# Nanobody design against cell wall assembly regulator SMI1

The target was the cell wall assembly regulator SMI1 from Pseudonocardiaceae.

Target sequence: MTAQVSASWDRIEEWCRDNGIQHVLRPPAAPAGIAAAEAEVGHRFPADLVESLRCHDGTSTRPMNFLVPTRWTLLPLARVVEDWRRRTAQLAERQAAEVDDMGDEDDEDWSDVEEGEEDAFWGWHPAWLPIALDDTGCSLVVELREGDRLGAVGQLDPQSNPRFDGVNTYPSVAALLAYTADALHGSGTATATAENDGVHWR

Starting nanobody: EVQLVESGGGLVQPGGSLRLSCAASGGSDYYTRMGWFRQAPGKEREFVAAIYMVTGVAAYADSVKGRFTISADNSKNTAYLQMNSLKPEDTAVYYCAKKSLGEPVDWGQGTLVTVSS

Here is the predicted structure of the unmutated complex.
Amino acid sequence: MTAQVSASWDRIEEWCRDNGIQHVLRPPAAPAGIAAAEAEVGHRFPADLVESLRCHDGTSTRPMNFLVPTRWTLLPLARVVEDWRRRTAQLAERQAAEVDDMGDEDDEDWSDVEEGEEDAFWGWHPAWLPIALDDTGCSLVVELREGDRLGAVGQLDPQSNPRFDGVNTYPSVAALLAYTADALHGSGTATATAENDGVHWR
Amino acid sequence: EVQLVESGGGLVQPGGSLRLSCAASGGSDYYTRMGWFRQAPGKEREFVAAIYMVTGVAAYADSVKGRFTISADNSKNTAYLQMNSLKPEDTAVYYCAKKSLGEPVDWGQGTLVTVSS
Repeated sequence: MTAQVSASWDRIEEWCRDNGIQHVLRPPAAPAGIAAAEAEVGHRFPADLVESLRCHDGTSTRPMNFLVPTRWTLLPLARVVEDWRRRTAQLAERQAAEVDDMGDEDDEDWSDVEEGEEDAFWGWHPAWLPIALDDTGCSLVVELREGDRLGAVGQLDPQSNPRFDGVNTYPSVAALLAYTADALHGSGTATATAENDGVHWR
Repeated sequence: EVQLVESGGGLVQPGGSLRLSCAASGGSDYYTRMGWFRQAPGKEREFVAAIYMVTGVAAYADSVKGRFTISADNSKNTAYLQMNSLKPEDTAVYYCAKKSLGEPVDWGQGTLVTVSS
């Protein structure tokens, strides 16, 4: 099922090696580190994500590089979990503050949410794993809940709910990696370059 | 469409315990809380307890603090209300409710709890 993950990484490695920046690709994550991350997040990771981490634990973040076309840094698992932890704690803090106000609620207070309150957006869910980041604060997240979207990659912007269709979305991590490998080797309109010790796009 | 399946009510003596369950199917899971309200004959429906399903953050009415515990099992989309040290004044119909961001509240059909000697 995930046999193409290693093939995609081989093609990515080839490009990075040919361009003198193979050091951008981090060594594999240890199986124990992956299991610990799964335990902390509270969800098992999709098989293709696990296979990907067993090939490379994301990319170097200093200097900045944009392995995933054209603006996305694929994060090391430690950074993924750190970001997940921070966002999950922020959600719990917000909800704890809301609980302080529930003592006076009745069934009418539980009625319709006005459309304007969607702008105050509650767009974090601990079943979203933030595997990539751009320089404006947008994330690529993997859906971890059982169902039709399990393993899909969506885009989460600040102040918006995630989107799992359209640009920068993928049905799986395996698809994201295949797309990345194809783009590095000339597919599409952007051209990958090795600049400042990292992957960039023109 | 959202469906709430409630269970666990009944007749119990003062000081006894009951556990209510409420399983949800359908609907959004964004910013979801589930909880219970109760209504005794001749009285207004009142808040009992609620829990944010994903984080486990919970709230309780003063009248039940220390005696009732609400919990969540996200794998089953189910909330539980463990009711201990029951008193005659806890006698009511207990209604499960689910509220998710951007959706109207969904109500269960109600579960009768009777506490009498």

Every structure and outcome here reflects how a prediction model saw the interface, and none was measured at the bench.

## CDR1, CDR2 and the target helix

The first design combined Y31F in CDR1 with Y52R in CDR2 (numbered sequentially), and predicted affinity decreased sharply. Both tyrosines had packed along a target helix and hydrogen-bonded to its Glu98. The mutant could not be placed reliably, so the loss of those hydroxyls was only a possible cause.

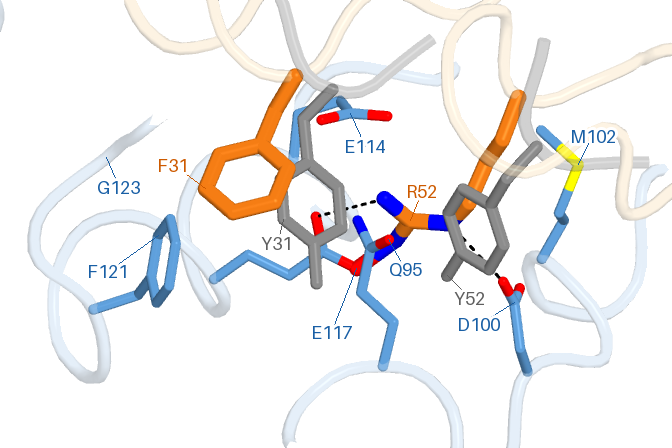
Y31F and Y52R near target Gln95, Met102 and Phe121, with old side chains gray, new ones orange and target residues blue. Dashes in these pictures mark polar contacts in a single prediction; only those that persist from model to model count as bonds in the text.

T55N, alone in CDR2, also brought a large decrease in predicted affinity. Thr55 had rested against target Leu91 and Ala92 and hydrogen-bonded to Gln95. No dependable pose emerged with asparagine, which may have been too polar for that patch.

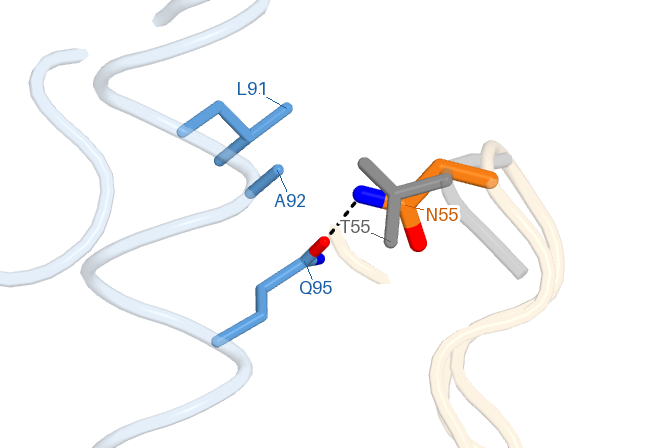
T55N beside target Leu91, Ala92 and Gln95.

With Y31L and R33F in CDR1, predicted affinity decreased steeply. Leu31 held none of the tyrosine's contacts, while Phe33 kept target Trp110 but lost Met102. The binder shifted, and its Arg45 gave up a salt bridge to target Asp107.

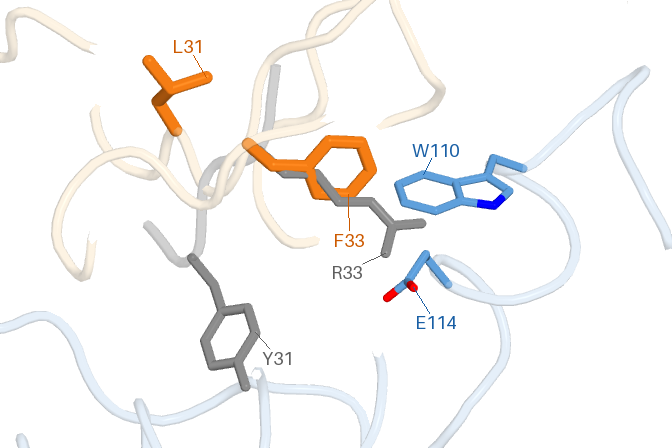
Y31L and R33F near target Trp110 and Glu114, with the old binder laid onto the new pose.

Pairing Y31F with R33K greatly decreased predicted affinity. Phenylalanine lacked the hydroxyl that had bonded to target Glu98, and lysine replaced an arginine lying against target Met102 and Trp110. The pose was too uncertain to show which mattered.

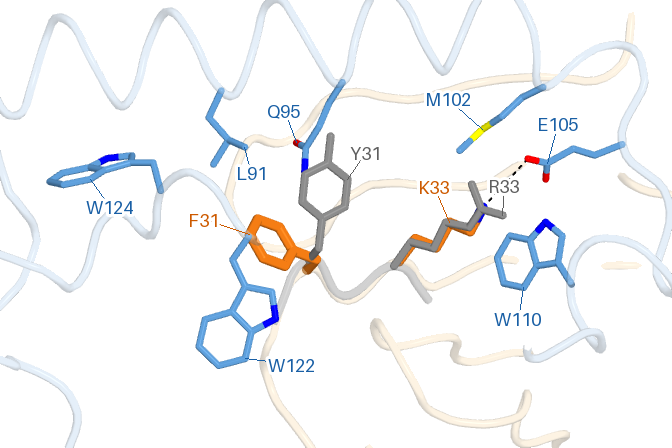
Y31F and R33K with target Leu91, Met102, Trp110 and Trp122.

Y30G and Y31N in CDR1, together with V57I in CDR2, increased predicted affinity, and this design became the current lead. Gly30 only grazed target Trp128, where tyrosine had packed, and Asn31 kept Leu91 but lost the bond to Glu98, showing that this bond was dispensable here. The larger Ile57 extended its reach along the target helix to Ala92. The binder shifted, and its Asp29 moved its salt bridge from target Arg145 to Arg149. A slimmer CDR1 may have seated better, but no mutation was tested separately.

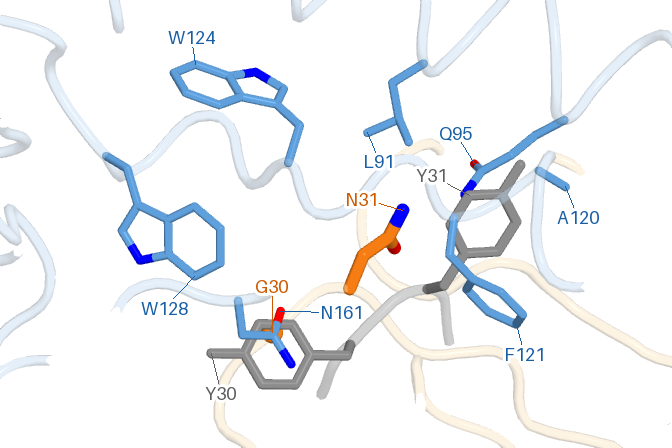
Y31N and Y30G near target Leu91, Gln95, Trp124 and Trp128.

S28T and G30Y in CDR1, plus Y52F, produced a large decrease in predicted affinity from the current lead. Ser28 had hydrogen-bonded to target Asn161, and Tyr52 had lain against target Gln95, Val99, Ala120 and Phe121. With no trustworthy pose, restored bulk at position 30 and the missing hydroxyl at 52 both remained suspects.

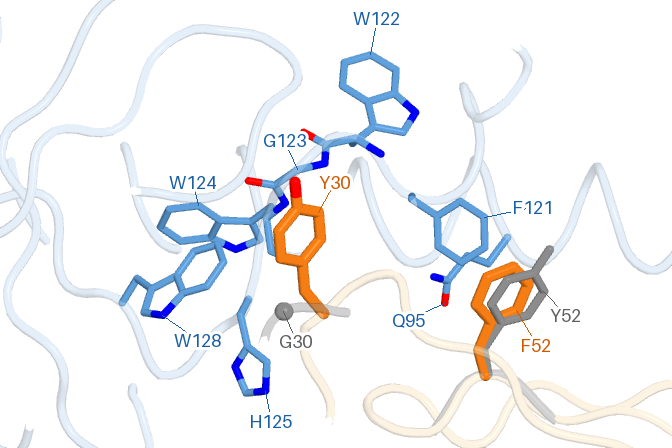
G30Y and Y52F laid onto the earlier pose, near target Gln95, Phe121, Trp124 and Trp128.

## Around target Trp110

The single CDR2 mutation A50M increased predicted affinity and joined the current lead. Like alanine, methionine contacted target Trp110, but its long, flexible side chain probably covered the indole ring better. The gain came even though binder Tyr52 lost target Phe121 and binder Lys99 lost a salt bridge to target Glu118.

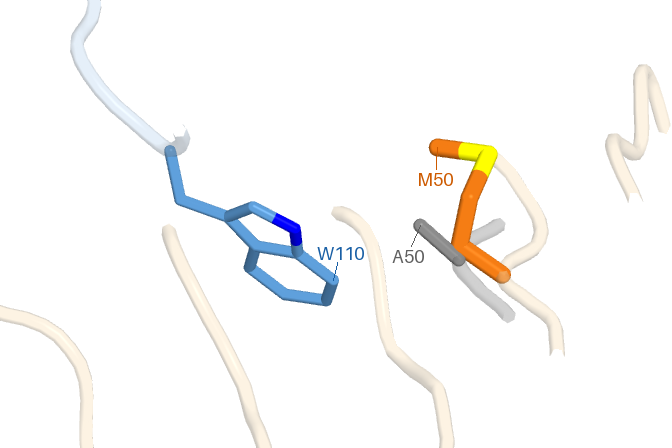
A50M beside target Trp110.

Predicted affinity decreased with K99R in CDR3. Arginine kept the lysine's packing against target Trp110 and added Val113, but binder Asn31 lost a hydrogen bond to target Gln95. That loss elsewhere may have outweighed the local gain.

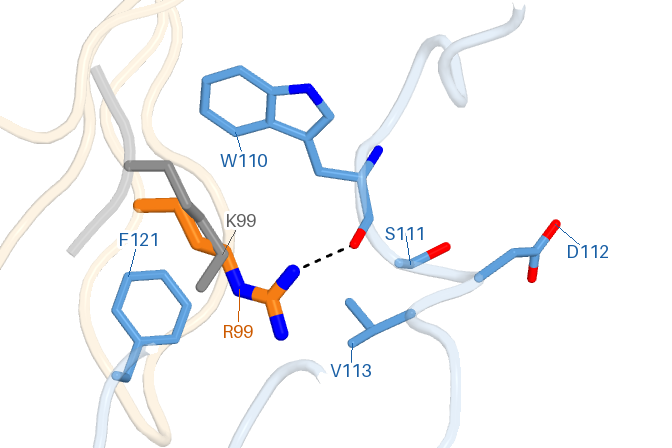
K99R near target Trp110, Ser111 and Val113.

When I57E accompanied K99R, predicted affinity decreased sharply. Arg99 now hydrogen-bonded to the backbone of target Trp110 and Ser111, while Glu57 lost the isoleucine's contact with target Ala92. Because K99R alone had cost less, the glutamate was the likely extra burden, placing a charge against the nonpolar target residues Ala96 and Val99.

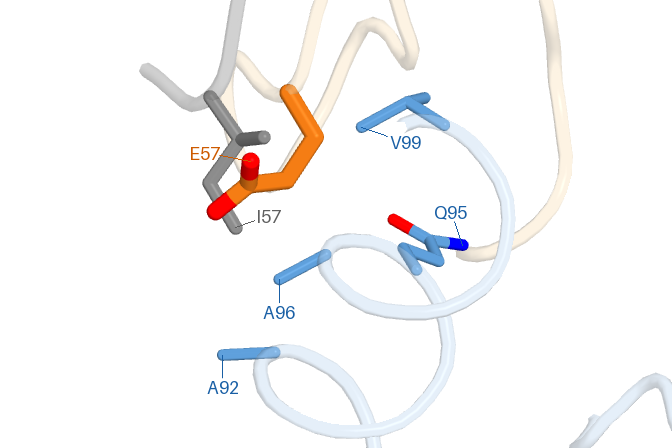
I57E against target Ala92, Gln95, Ala96 and Val99.

## The CDR2 and CDR3 contacts

Y52K, combined with S100Y and L101M in CDR3, decreased predicted affinity heavily. In the current lead, Tyr52 lay against target Gln95 and Val99, Leu101 met target Ser160 and Asn161, and Ser100 had no stable partner. The mutant had no convincing placement, leaving the cause unresolved.

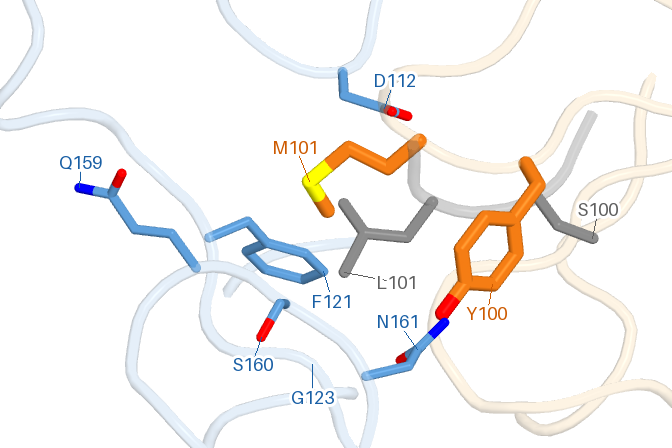
L101M and S100Y laid onto the earlier pose, near target Phe121, Ser160 and Asn161.

A decrease in predicted affinity followed A58S in CDR2 with L101K. Position 58 only brushed target Val99 either way, whereas Lys101 left target Ser160 and Asn161 for Trp122. Losing the leucine's packing plausibly cost more than a new salt bridge between binder Arg33 and target Glu98 returned.

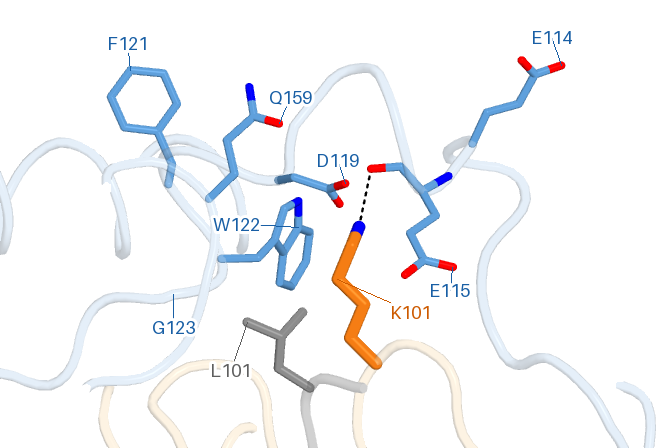
L101K near target Phe121, Trp122 and Gly123.

The CDR2 mutations Y52W, T55I and I57V together caused a large decrease in predicted affinity. All three original residues had contacted the target helix around Gln95, and no reliable pose remained. A bulkier ring at 52 or the lost hydroxyl at 55 could have contributed, as could shortening 57.

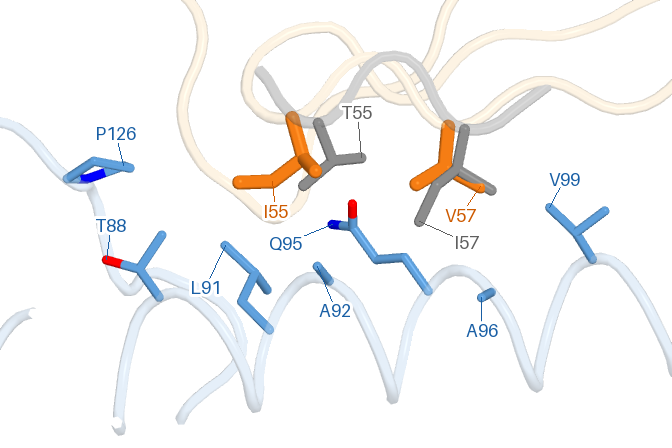
I57V and T55I beside target Leu91, Ala92, Gln95 and Val99.

## CDR1 at the target loops, CDR2 at the helix

Predicted affinity decreased greatly with D29Y, G30Y and T55S. Tyr29 packed against target Arg145, replacing the aspartate's hydrogen bond to Asn161. In the current lead, the Gly30 backbone bonded to target Gln95 and Trp124, whereas Tyr30 merely skimmed Trp122. Ser55 kept its bond to target Gln95 but lost Leu91, and the binder shifted. Glycine may have allowed a close backbone approach that tyrosine prevented.

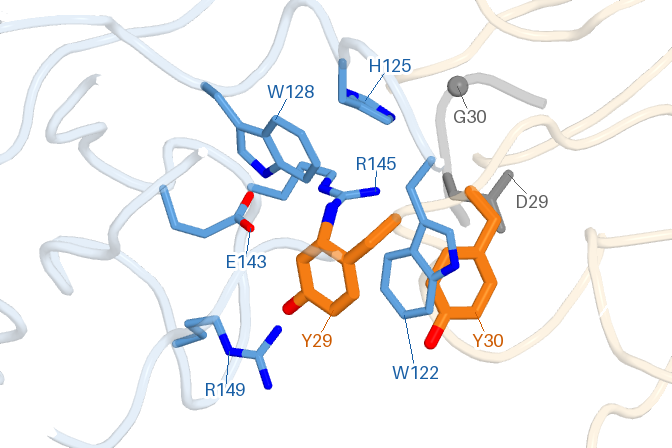
G30Y and D29Y near target Trp122 and Arg145, with the old binder laid onto the new pose.

S28G with D29E decreased predicted affinity. Gly28 lost the serine's backbone hydrogen bond to target Arg145, while Glu29 picked up such a bond and a salt bridge to target Arg149. These apparently did not repay the hydrogen bonds lost from binder Asp29 to target Asn161 and from binder Asn31 to target Gln95.

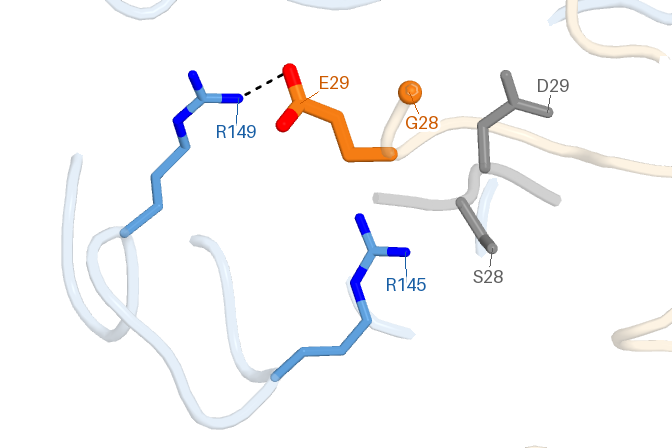
D29E and S28G near target Arg145 and Arg149, with the old binder laid onto the new pose.

For D29E, I57L and L101V together, the decrease in predicted affinity was large. Glu29 again reached target Arg149, but also approached the negative Glu143. Leu57 lost target Ala92 and Val99, and Val101 moved its packing to target Trp122 and Gly123 as the pose shifted. Charge repulsion and poorer coverage of the helix were both plausible costs.

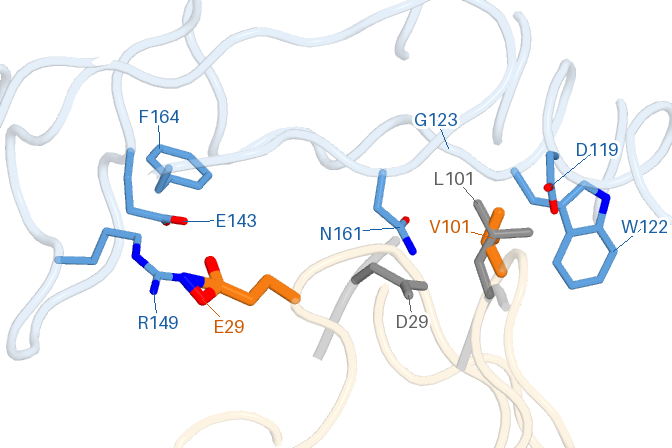
L101V and D29E near target Trp122, Glu143, Arg149 and Asn161.

N31H with T55F increased predicted affinity, and both mutations were kept. Each position gave up a hydrogen bond to target Gln95. In exchange, His31 packed against target Leu91 and bonded to the Trp122 backbone, while Phe55 retained target Leu91 and Ala92 and spread onto Thr88 and Pro126. Broader packing seemed to outweigh the lost bonds, although the two contributions could not be separated.

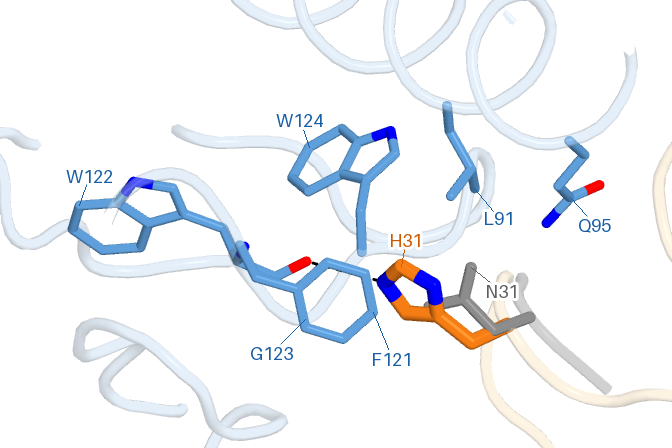
N31H near target Leu91, Gln95 and Trp122.

## The whole interface

That design was the best overall. It carried Y30G, Y31H, A50M, T55F and V57I, with a confidently modelled interface and a large increase in predicted affinity over the start.

Final nanobody: EVQLVESGGGLVQPGGSLRLSCAASGGSDGHTRMGWFRQAPGKEREFVAMIYMVFGIAAYADSVKGRFTISADNSKNTAYLQMNSLKPEDTAVYYCAKKSLGEPVDWGQGTLVTVSS

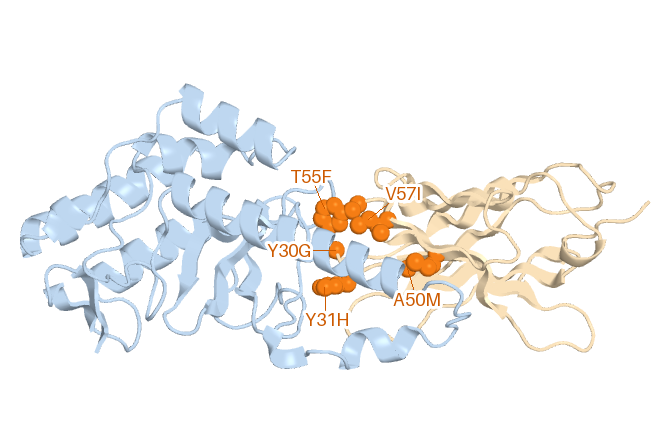
The final complex, with the target pale blue, the binder pale orange and side chains that differ from the start as orange spheres.

The predictions favored nonpolar coverage of the target helix from Thr88 to Val99, supplied by binder Phe55 and Ile57, with Tyr52 adding a hydrogen bond to target Glu98. At target Trp110 they favored methionine at binder position 50, the only gain traced to a single mutation, alongside Arg33, Phe37 and Lys99. At the target loops, the preferred binder combination was Asp29 and Leu101 against target Asn161, a small Gly30 making backbone hydrogen bonds, and His31 both packing and bonding.

The predictions disfavored asparagine at binder position 55, arginine at 99 and, by inference, a negative charge at 57. Designs that replaced Tyr52, Arg33, Asp29 or Leu101, or restored tyrosine at 30, also lost predicted affinity, though always with other mutations present. Overall, this target appeared to reward close fit more than additional salt bridges.